# Reading a minibinder interface on bacteriohemerythrin

Target, bacteriohemerythrin from Caldimicrobium sp.: MPFAEWDEIFETGVEEFDLQHKKMIQILNLIYIYYQRRLDKKMIEQVFQQLTDYFQKHFASEEAMMESIEYPEEELAVHKSAHQEFLKAYLQKVHEGNVMELLKFVKNWWVSHVFHIDKKYGEFIKMKNK

Starting minibinder, 82 residues: MKWDKLYKKWLKDLQKIMNKFDKKKRAAEAAAGDDSDEKLKKAFEEFLKDFAEFMKEYDELEKKLAEDSDDDDDDDRRRRRR

Here is the predicted structure of the unmutated complex.
Amino acid sequence: MPFAEWDEIFETGVEEFDLQHKKMIQILNLIYIYYQRRLDKKMIEQVFQQLTDYFQKHFASEEAMMESIEYPEEELAVHKSAHQEFLKAYLQKVHEGNVMELLKFVKNWWVSHVFHIDKKYGEFIKMKNK
Amino acid sequence: MKWDKLYKKWLKDLQKIMNKFDKKKRAAEAAAGDDSDEKLKKAFEEFLKDFAEFMKEYDELEKKLAEDSDDDDDDDRRRRRR
Repeated sequence: MPFAEWDEIFETGVEEFDLQHKKMIQILNLIYIYYQRRLDKKMIEQVFQQLTDYFQKHFASEEAMMESIEYPEEELAVHKSAHQEFLKAYLQKVHEGNVMELLKFVKNWWVSHVFHIDKKYGEFIKMKNK
Repeated sequence: MKWDKLYKKWLKDLQKIMNKFDKKKRAAEAAAGDDSDEKLKKAFEEFLKDFAEFMKEYDELEKKLAEDSDDDDDDDRRRRRR
């Protein structure tokens, strides 16, 4: 059983970012597999550290897209703030070294953020294109 | 669809990287004592390098697909030659 599963309910409608959201799920599943196989915690931490770059690039790409389509300033600020708060909490949890708590934190944040916040930019794009 | 095809290819290549590490991990576990730990460390360092390159390669492929999927005439967006 995979640790996390993609569900179509999480689709934003922006295929580039839906792809990136799906990739995150699979990377969490990879880390979970290595944790279950008792790979050393320092080695698993190095995979998490590579995810920091991925998160930063993903968030920057979303924010740039939202700017390019003139997404409402107040909503964009909510996205940027959520992204910054996530990175801060994520890095603190990487430092704390509890792999399962970090996996659960990322999964839960991801599900909540994509479902409640990211889908809004997909709906905005649909309205703007109609 | 192009994005779905790219994701499926990404999954396949990720599996190849994981299989490569798994093979080297099993070889390291068959080695004796301290040699086992060193081989595992080296195999994982190779995995991290492969994973980083894989992620970078797919960042570039995704960027290209995003450009091709956009309305392209005006949207060269100041796209520079290069």

The target site is mostly helical. Its nonpolar side chains include L19, I27, L30, M43, V47 and the loop residue L39, set among tyrosines, glutamines and charged residues such as E15, K23 and R37. The binder faces it with two helices. All structures and outcomes here are computed predictions about the interface, not measurements. Each variant is compared with the working design, the best so far.

## 1. L14E

What happens when L14E puts an acid in the binder's first helix?

Result: Predicted binding is greatly reduced. The leucine rests against target L30, whereas the glutamate variant cannot be placed reliably. A charge is probably costly beside this nonpolar patch.

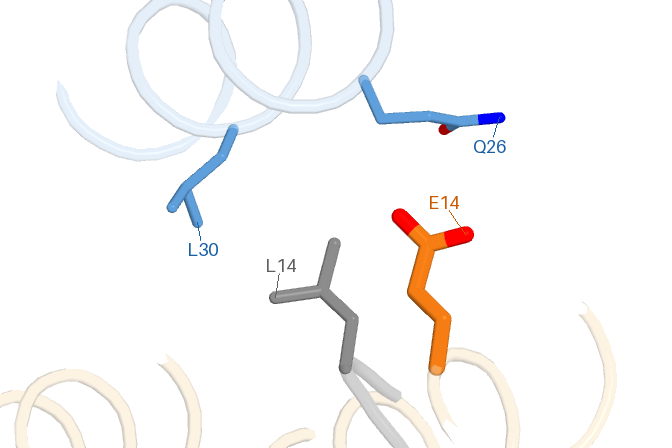
L14E near target Q26 and L30, with the old side chain gray, the new one orange and target residues blue. Throughout, dashed lines are the polar contacts of just the one model drawn; the text follows the consensus of the predictions, so the two can differ.

## 2. L40P

How does the second helix respond to a proline, L40P?

Result: Predicted binding is essentially unchanged. The leucine only grazes target M43, and the proline makes no lasting contact. Proline often disrupts helices, but may be tolerated this near the start of one.

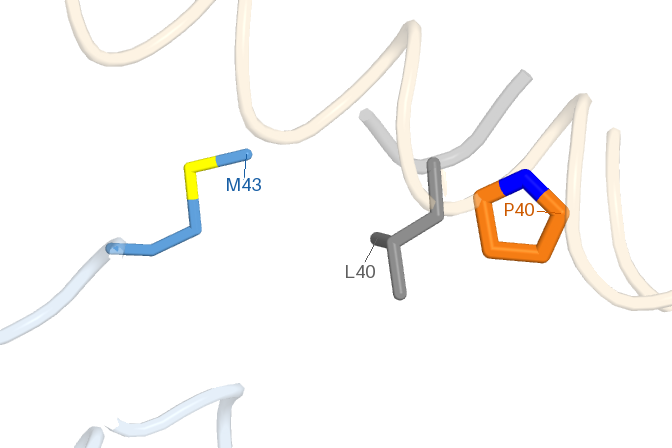
L40P beside target M43.

## 3. F21N + L48I + M55K

What does F21N + L48I + M55K do across the two helices?

Result: The variant comes out far behind in the prediction, with no dependable binding arrangement. Originally, binder F21 meets target Y34 and L39, binder L48 meets target Q46, V47 and Q50, and binder M55 meets target I27 and Y54. Losing nonpolar surface is a plausible cause, though no single mutation can be blamed.

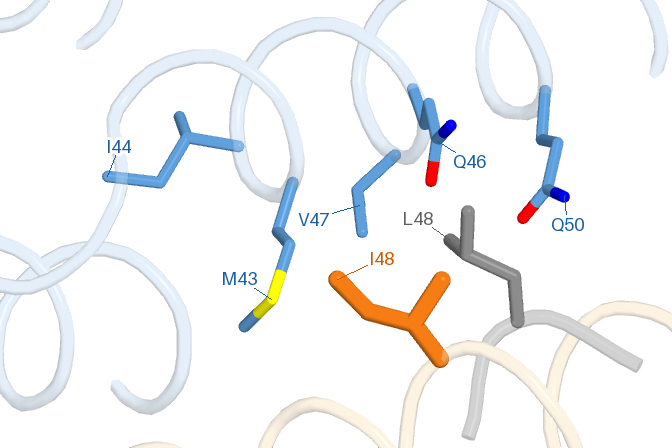
L48I among target M43, Q46, V47 and Q50.

## 4. L11V

Does shortening a first-helix side chain with L11V matter?

Result: The modelled interaction gets weaker. Leucine lies against target Q26, while valine keeps no consistent contact, probably because it is too short.

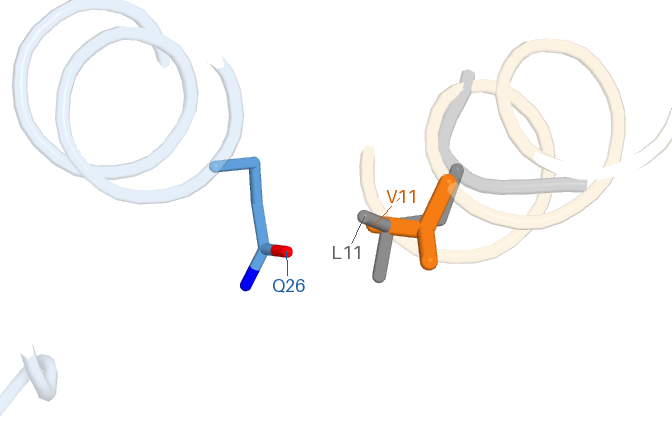
L11V beside target Q26.

## 5. E62F

What follows when E62F trades an acid for an aromatic ring?

Result: The calculation strongly disfavors it and finds no trustworthy placement. The glutamate touches target L19, hydrogen-bonds to target Q20 and forms a salt bridge with target K23. Phenylalanine can supply neither polar interaction, which likely explains the loss.

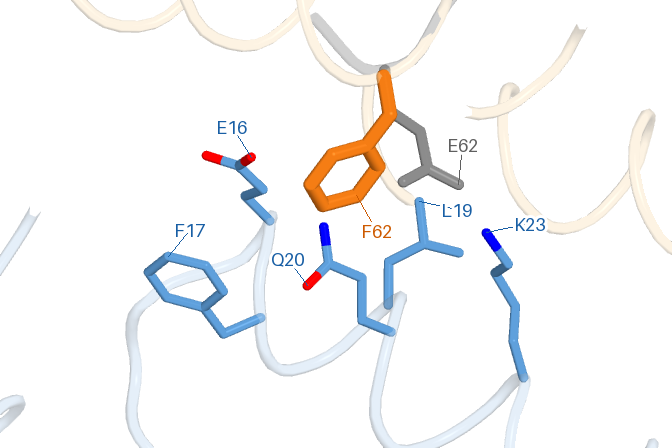
E62F laid onto the earlier design's pose, near target L19, Q20 and K23.

## 6. M55V

How does M55V, a swap between nonpolar residues, fare?

Result: It is predicted to weaken binding. Methionine reaches target I27 and Y54, but valine holds on to neither. Binder L48 also loses target V47 and Q50, and binder E62 its hydrogen bond to target Q20, suggesting that the shorter side chain unsettles the helix's fit.

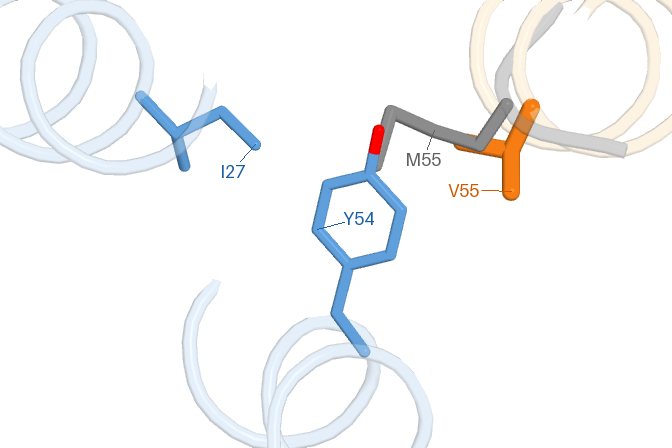
M55V with target I27 and Y54.

## 7. M1F + F51L + A52D

Where does M1F + F51L + A52D leave the design?

Result: Far behind in the prediction, without a reliable bound structure. Binder F51 sits against target I27, while binder M1 and A52 only brush target E15 and Q50, respectively. Removing the ring or adding an acid next door could hurt, but the effects cannot be separated.

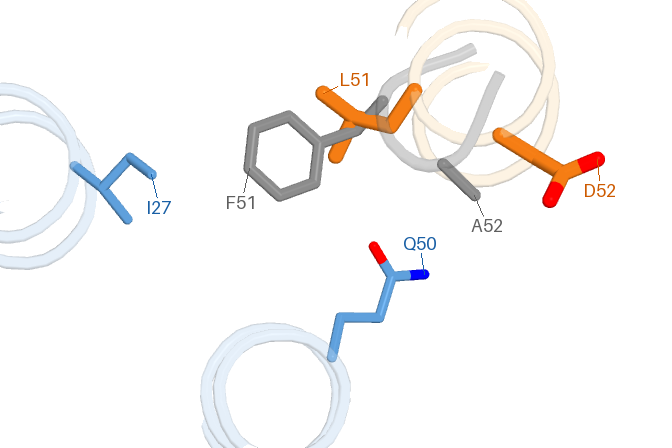
F51L and A52D laid onto the earlier design's pose, with target I27 and Q50.

## 8. K41I

What is the effect of removing a positive charge with K41I?

Result: Predicted binding is about the same. Lysine and isoleucine both merely skim target M43, so this position seems peripheral. Binder L40 now settles against that methionine, without evident benefit.

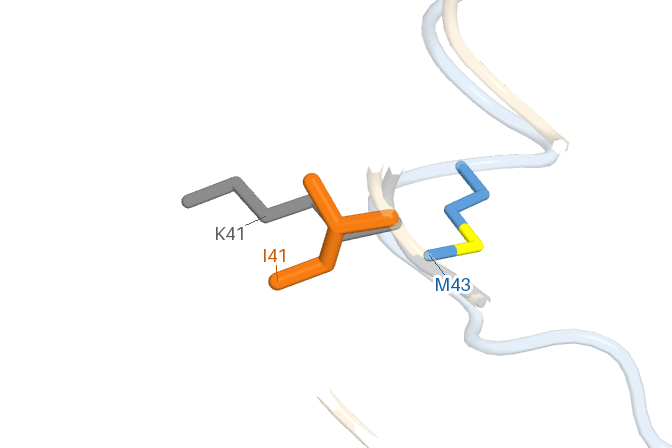
K41I beside target M43.

## 9. L48V

How does the second helix take L48V?

Result: The modelled interaction gets much weaker, and the binder sits differently. Leucine contacts target Q46 and V47, and the residue also takes part in a backbone hydrogen bond with target Q50. Valine retains only Q46. Its shorter, branched shape may seat the helix poorly.

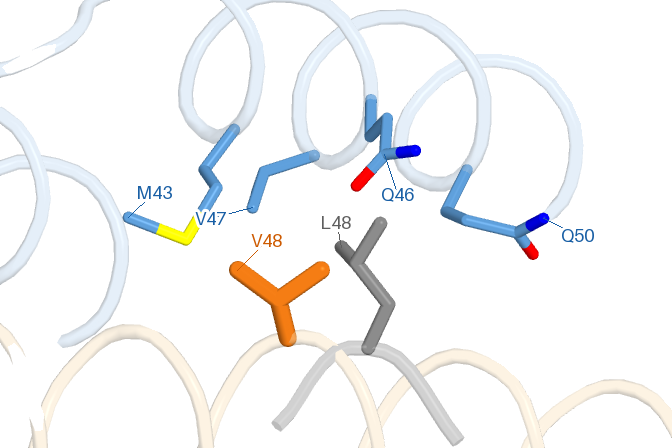
L48V among target M43, Q46, V47 and Q50.

## 10. D37E

Does lengthening an acidic side chain with D37E make a difference?

Result: The variant comes out ahead in the prediction and becomes the working design. Neither acid has a persistent target contact. Binder L40 gains contact with target M43, but that also happens with K41I to no advantage, so the contacts do not explain the gain.

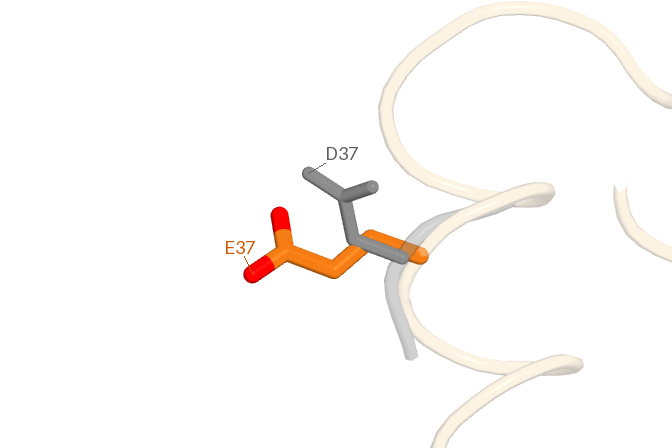
D37E, with no target residue close enough to be drawn.

## 11. L61E

With D37E in place, what does the added charge of L61E do?

Result: Predicted binding is effectively unchanged, so the working design keeps its leucine. Neither residue engages the target steadily, which probably leaves room for a charge. The contact between binder L40 and target M43 disappears at no apparent cost.

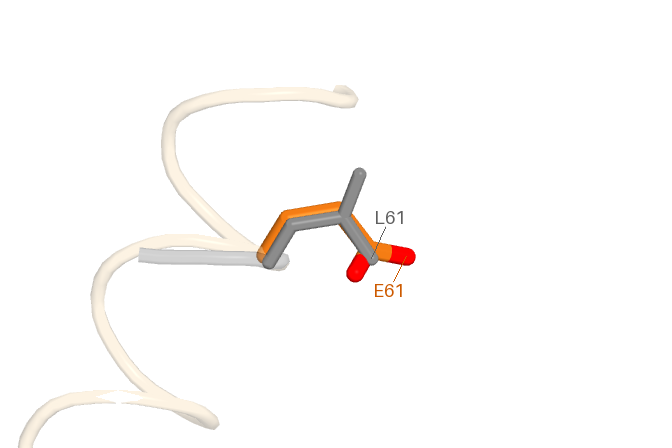
L61E, with no target residue near enough to show.

## 12. L11P + F51E + Y58L

How is L11P + F51E + Y58L received?

Result: It is heavily disfavored by the calculation, and its placement is uncertain. Before mutation, binder L11 contacts target Q26 and binder F51 contacts target I27, while binder Y58 has no regular partner. A mid-helix proline and a charge facing isoleucine are both plausible culprits.

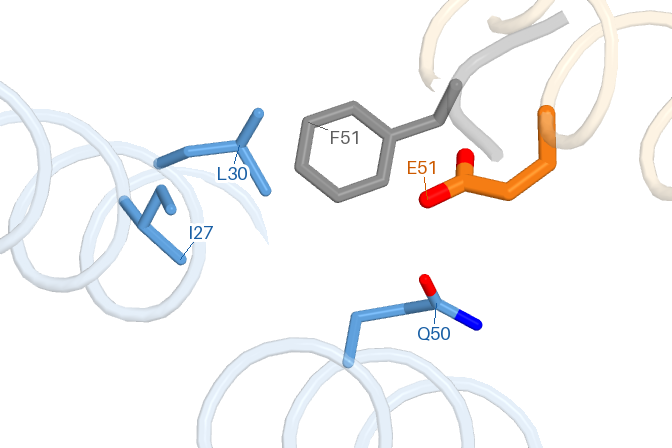
F51E laid onto the earlier design's pose, near target I27, L30 and Q50.

## 13. M1S + K25L + F44V

What comes of combining M1S + K25L + F44V?

Result: Predicted binding is improved, and all three mutations join D37E in the working design. Serine hydrogen-bonds to target E15, which the methionine hardly reaches. Leucine rests on target L39, replacing a lysine that only skirts it and the like-charged target R37. Valine keeps target M43 but gives up the phenylalanine's contacts with target L39, Q46 and V47.

Elsewhere, binder F21 gains target M43 as binder L40 loses it, and binder E29 forms a salt bridge with target R37. Binder D4 also approaches target E15, a potentially repulsive pairing. The credit belongs to the combination.

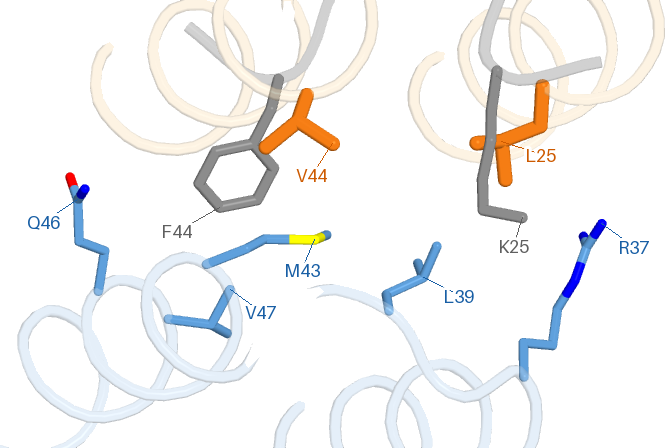
F44V and K25L with target R37, L39, M43, Q46 and V47.

## 14. L14V + L25P + Y58K

How does the new working design respond to L14V + L25P + Y58K?

Result: Predicted binding drops sharply, and no clear docking emerges. In the working design, binder L25 lies on target L39, binder L14 lightly touches target Q26 and L30, and binder Y58 grazes target K23. Proline may distort the helix and lysine may repel K23, but neither is tested alone.

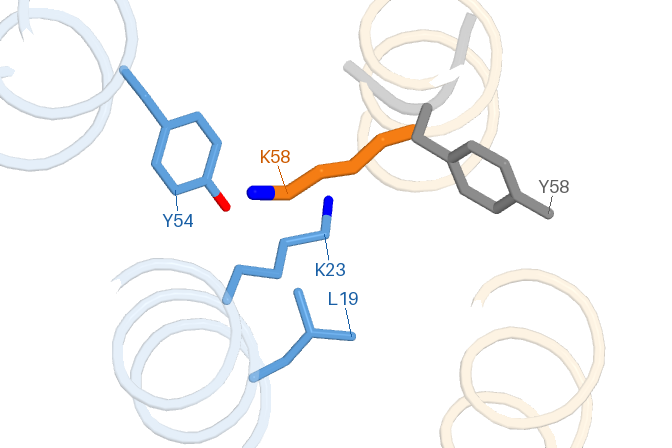
Y58K laid onto the earlier design's pose, near target L19, K23 and Y54.

## 15. F21A + E29D + E62D

What if F21A + E29D + E62D shortens three side chains?

Result: The modelled interaction gets far weaker, with no settled arrangement. Alanine removes the ring that meets target Y34, L39 and M43. The aspartates keep their charge but may fall short of the glutamates' partners: target R37 for binder E29, and target Q20, K23 and Y54 for binder E62. Any of these could contribute.

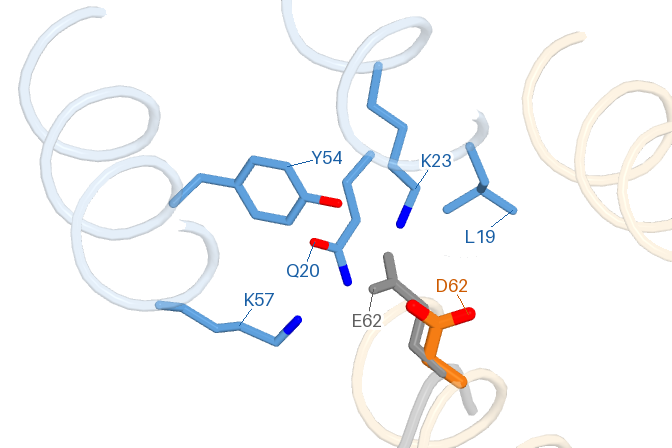
E62D laid onto the earlier design's pose, with target Q20, K23 and Y54.

## 16. Y7W + L14F + F21L

How does Y7W + L14F + F21L play out along the first helix?

Result: The variant falls far behind in the prediction and cannot be positioned with confidence. Binder Y7 lies along target L19, K22 and K23 and hydrogen-bonds to target Q26. Tryptophan lacks its hydroxyl, phenylalanine may crowd target Q26 and L30, and leucine offers less surface near target Y34. Their separate effects are unknown.

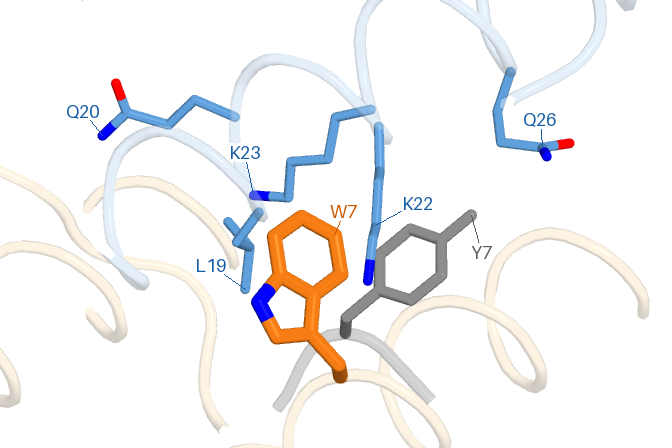
Y7W laid onto the earlier design's pose, among target L19, K22, K23 and Q26.

## 17. L6F + F21L + L48F

And what does L6F + F21L + L48F do?

Result: The combination is predicted to weaken binding. Binder F6 keeps the leucine's contact with target L19, and binder F48 adds target V47 to M43 and Q46. Binder L21, however, holds only target Y34, losing L39 and M43.

Binder E29 loses its salt bridge to target R37, and binder D59 its contact with target K57. Binder E62 gives up its hydrogen bond to target Y54 and nears the like-charged target E16. These scattered losses may outweigh the added packing.

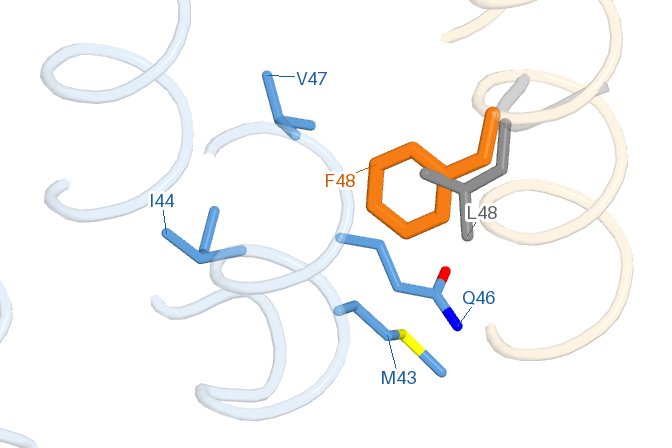
L48F among target M43, I44, Q46 and V47.

## What this target wants

The best design carries M1S + K25L + D37E + F44V and comes out ahead of the start, with a confidently predicted interface.

Final sequence: SKWDKLYKKWLKDLQKIMNKFDKKLRAAEAAAGDDSEEKLKKAVEEFLKDFAEFMKEYDELEKKLAEDSDDDDDDDRRRRRR

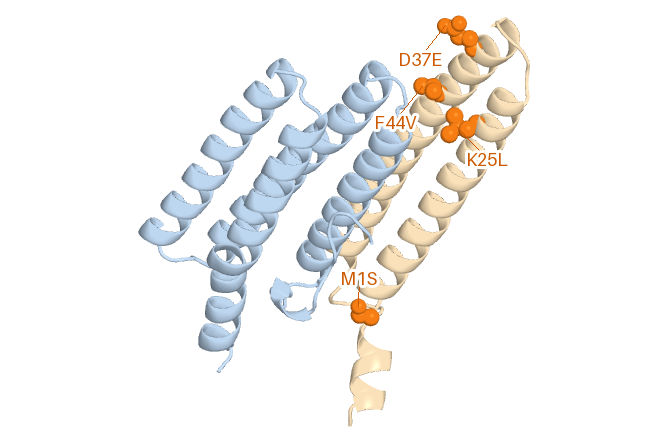
The final complex, with the target pale blue, the binder pale orange and side chains that differ from the start as orange spheres.

The predictions favor nonpolar side chains with enough reach along both binder helices. Single mutations support leucine at 11, 14 and 48, facing target Q26, L30 and Q46 respectively, and methionine at 55, against target I27 and Y54. They also favor glutamate over phenylalanine at 62, beside target Q20 and K23.

Binder Y7, F21 and F51 look worth keeping, although they change only in combinations. Binder W3, W10, M18 and F47 add packing, and binder D22 pairs with target R37, but these go untested. The calculation favors S1, L25 and V44 as a set, and E37 for reasons the contacts leave open.

The changes to avoid, by these predictions, are a charge at binder position 14, valine at 11, 48 or 55, and an aromatic ring in place of E62. Prolines within the first helix are also suspect, while positions 40, 41 and 61 each accept the substitution tried with little predicted effect.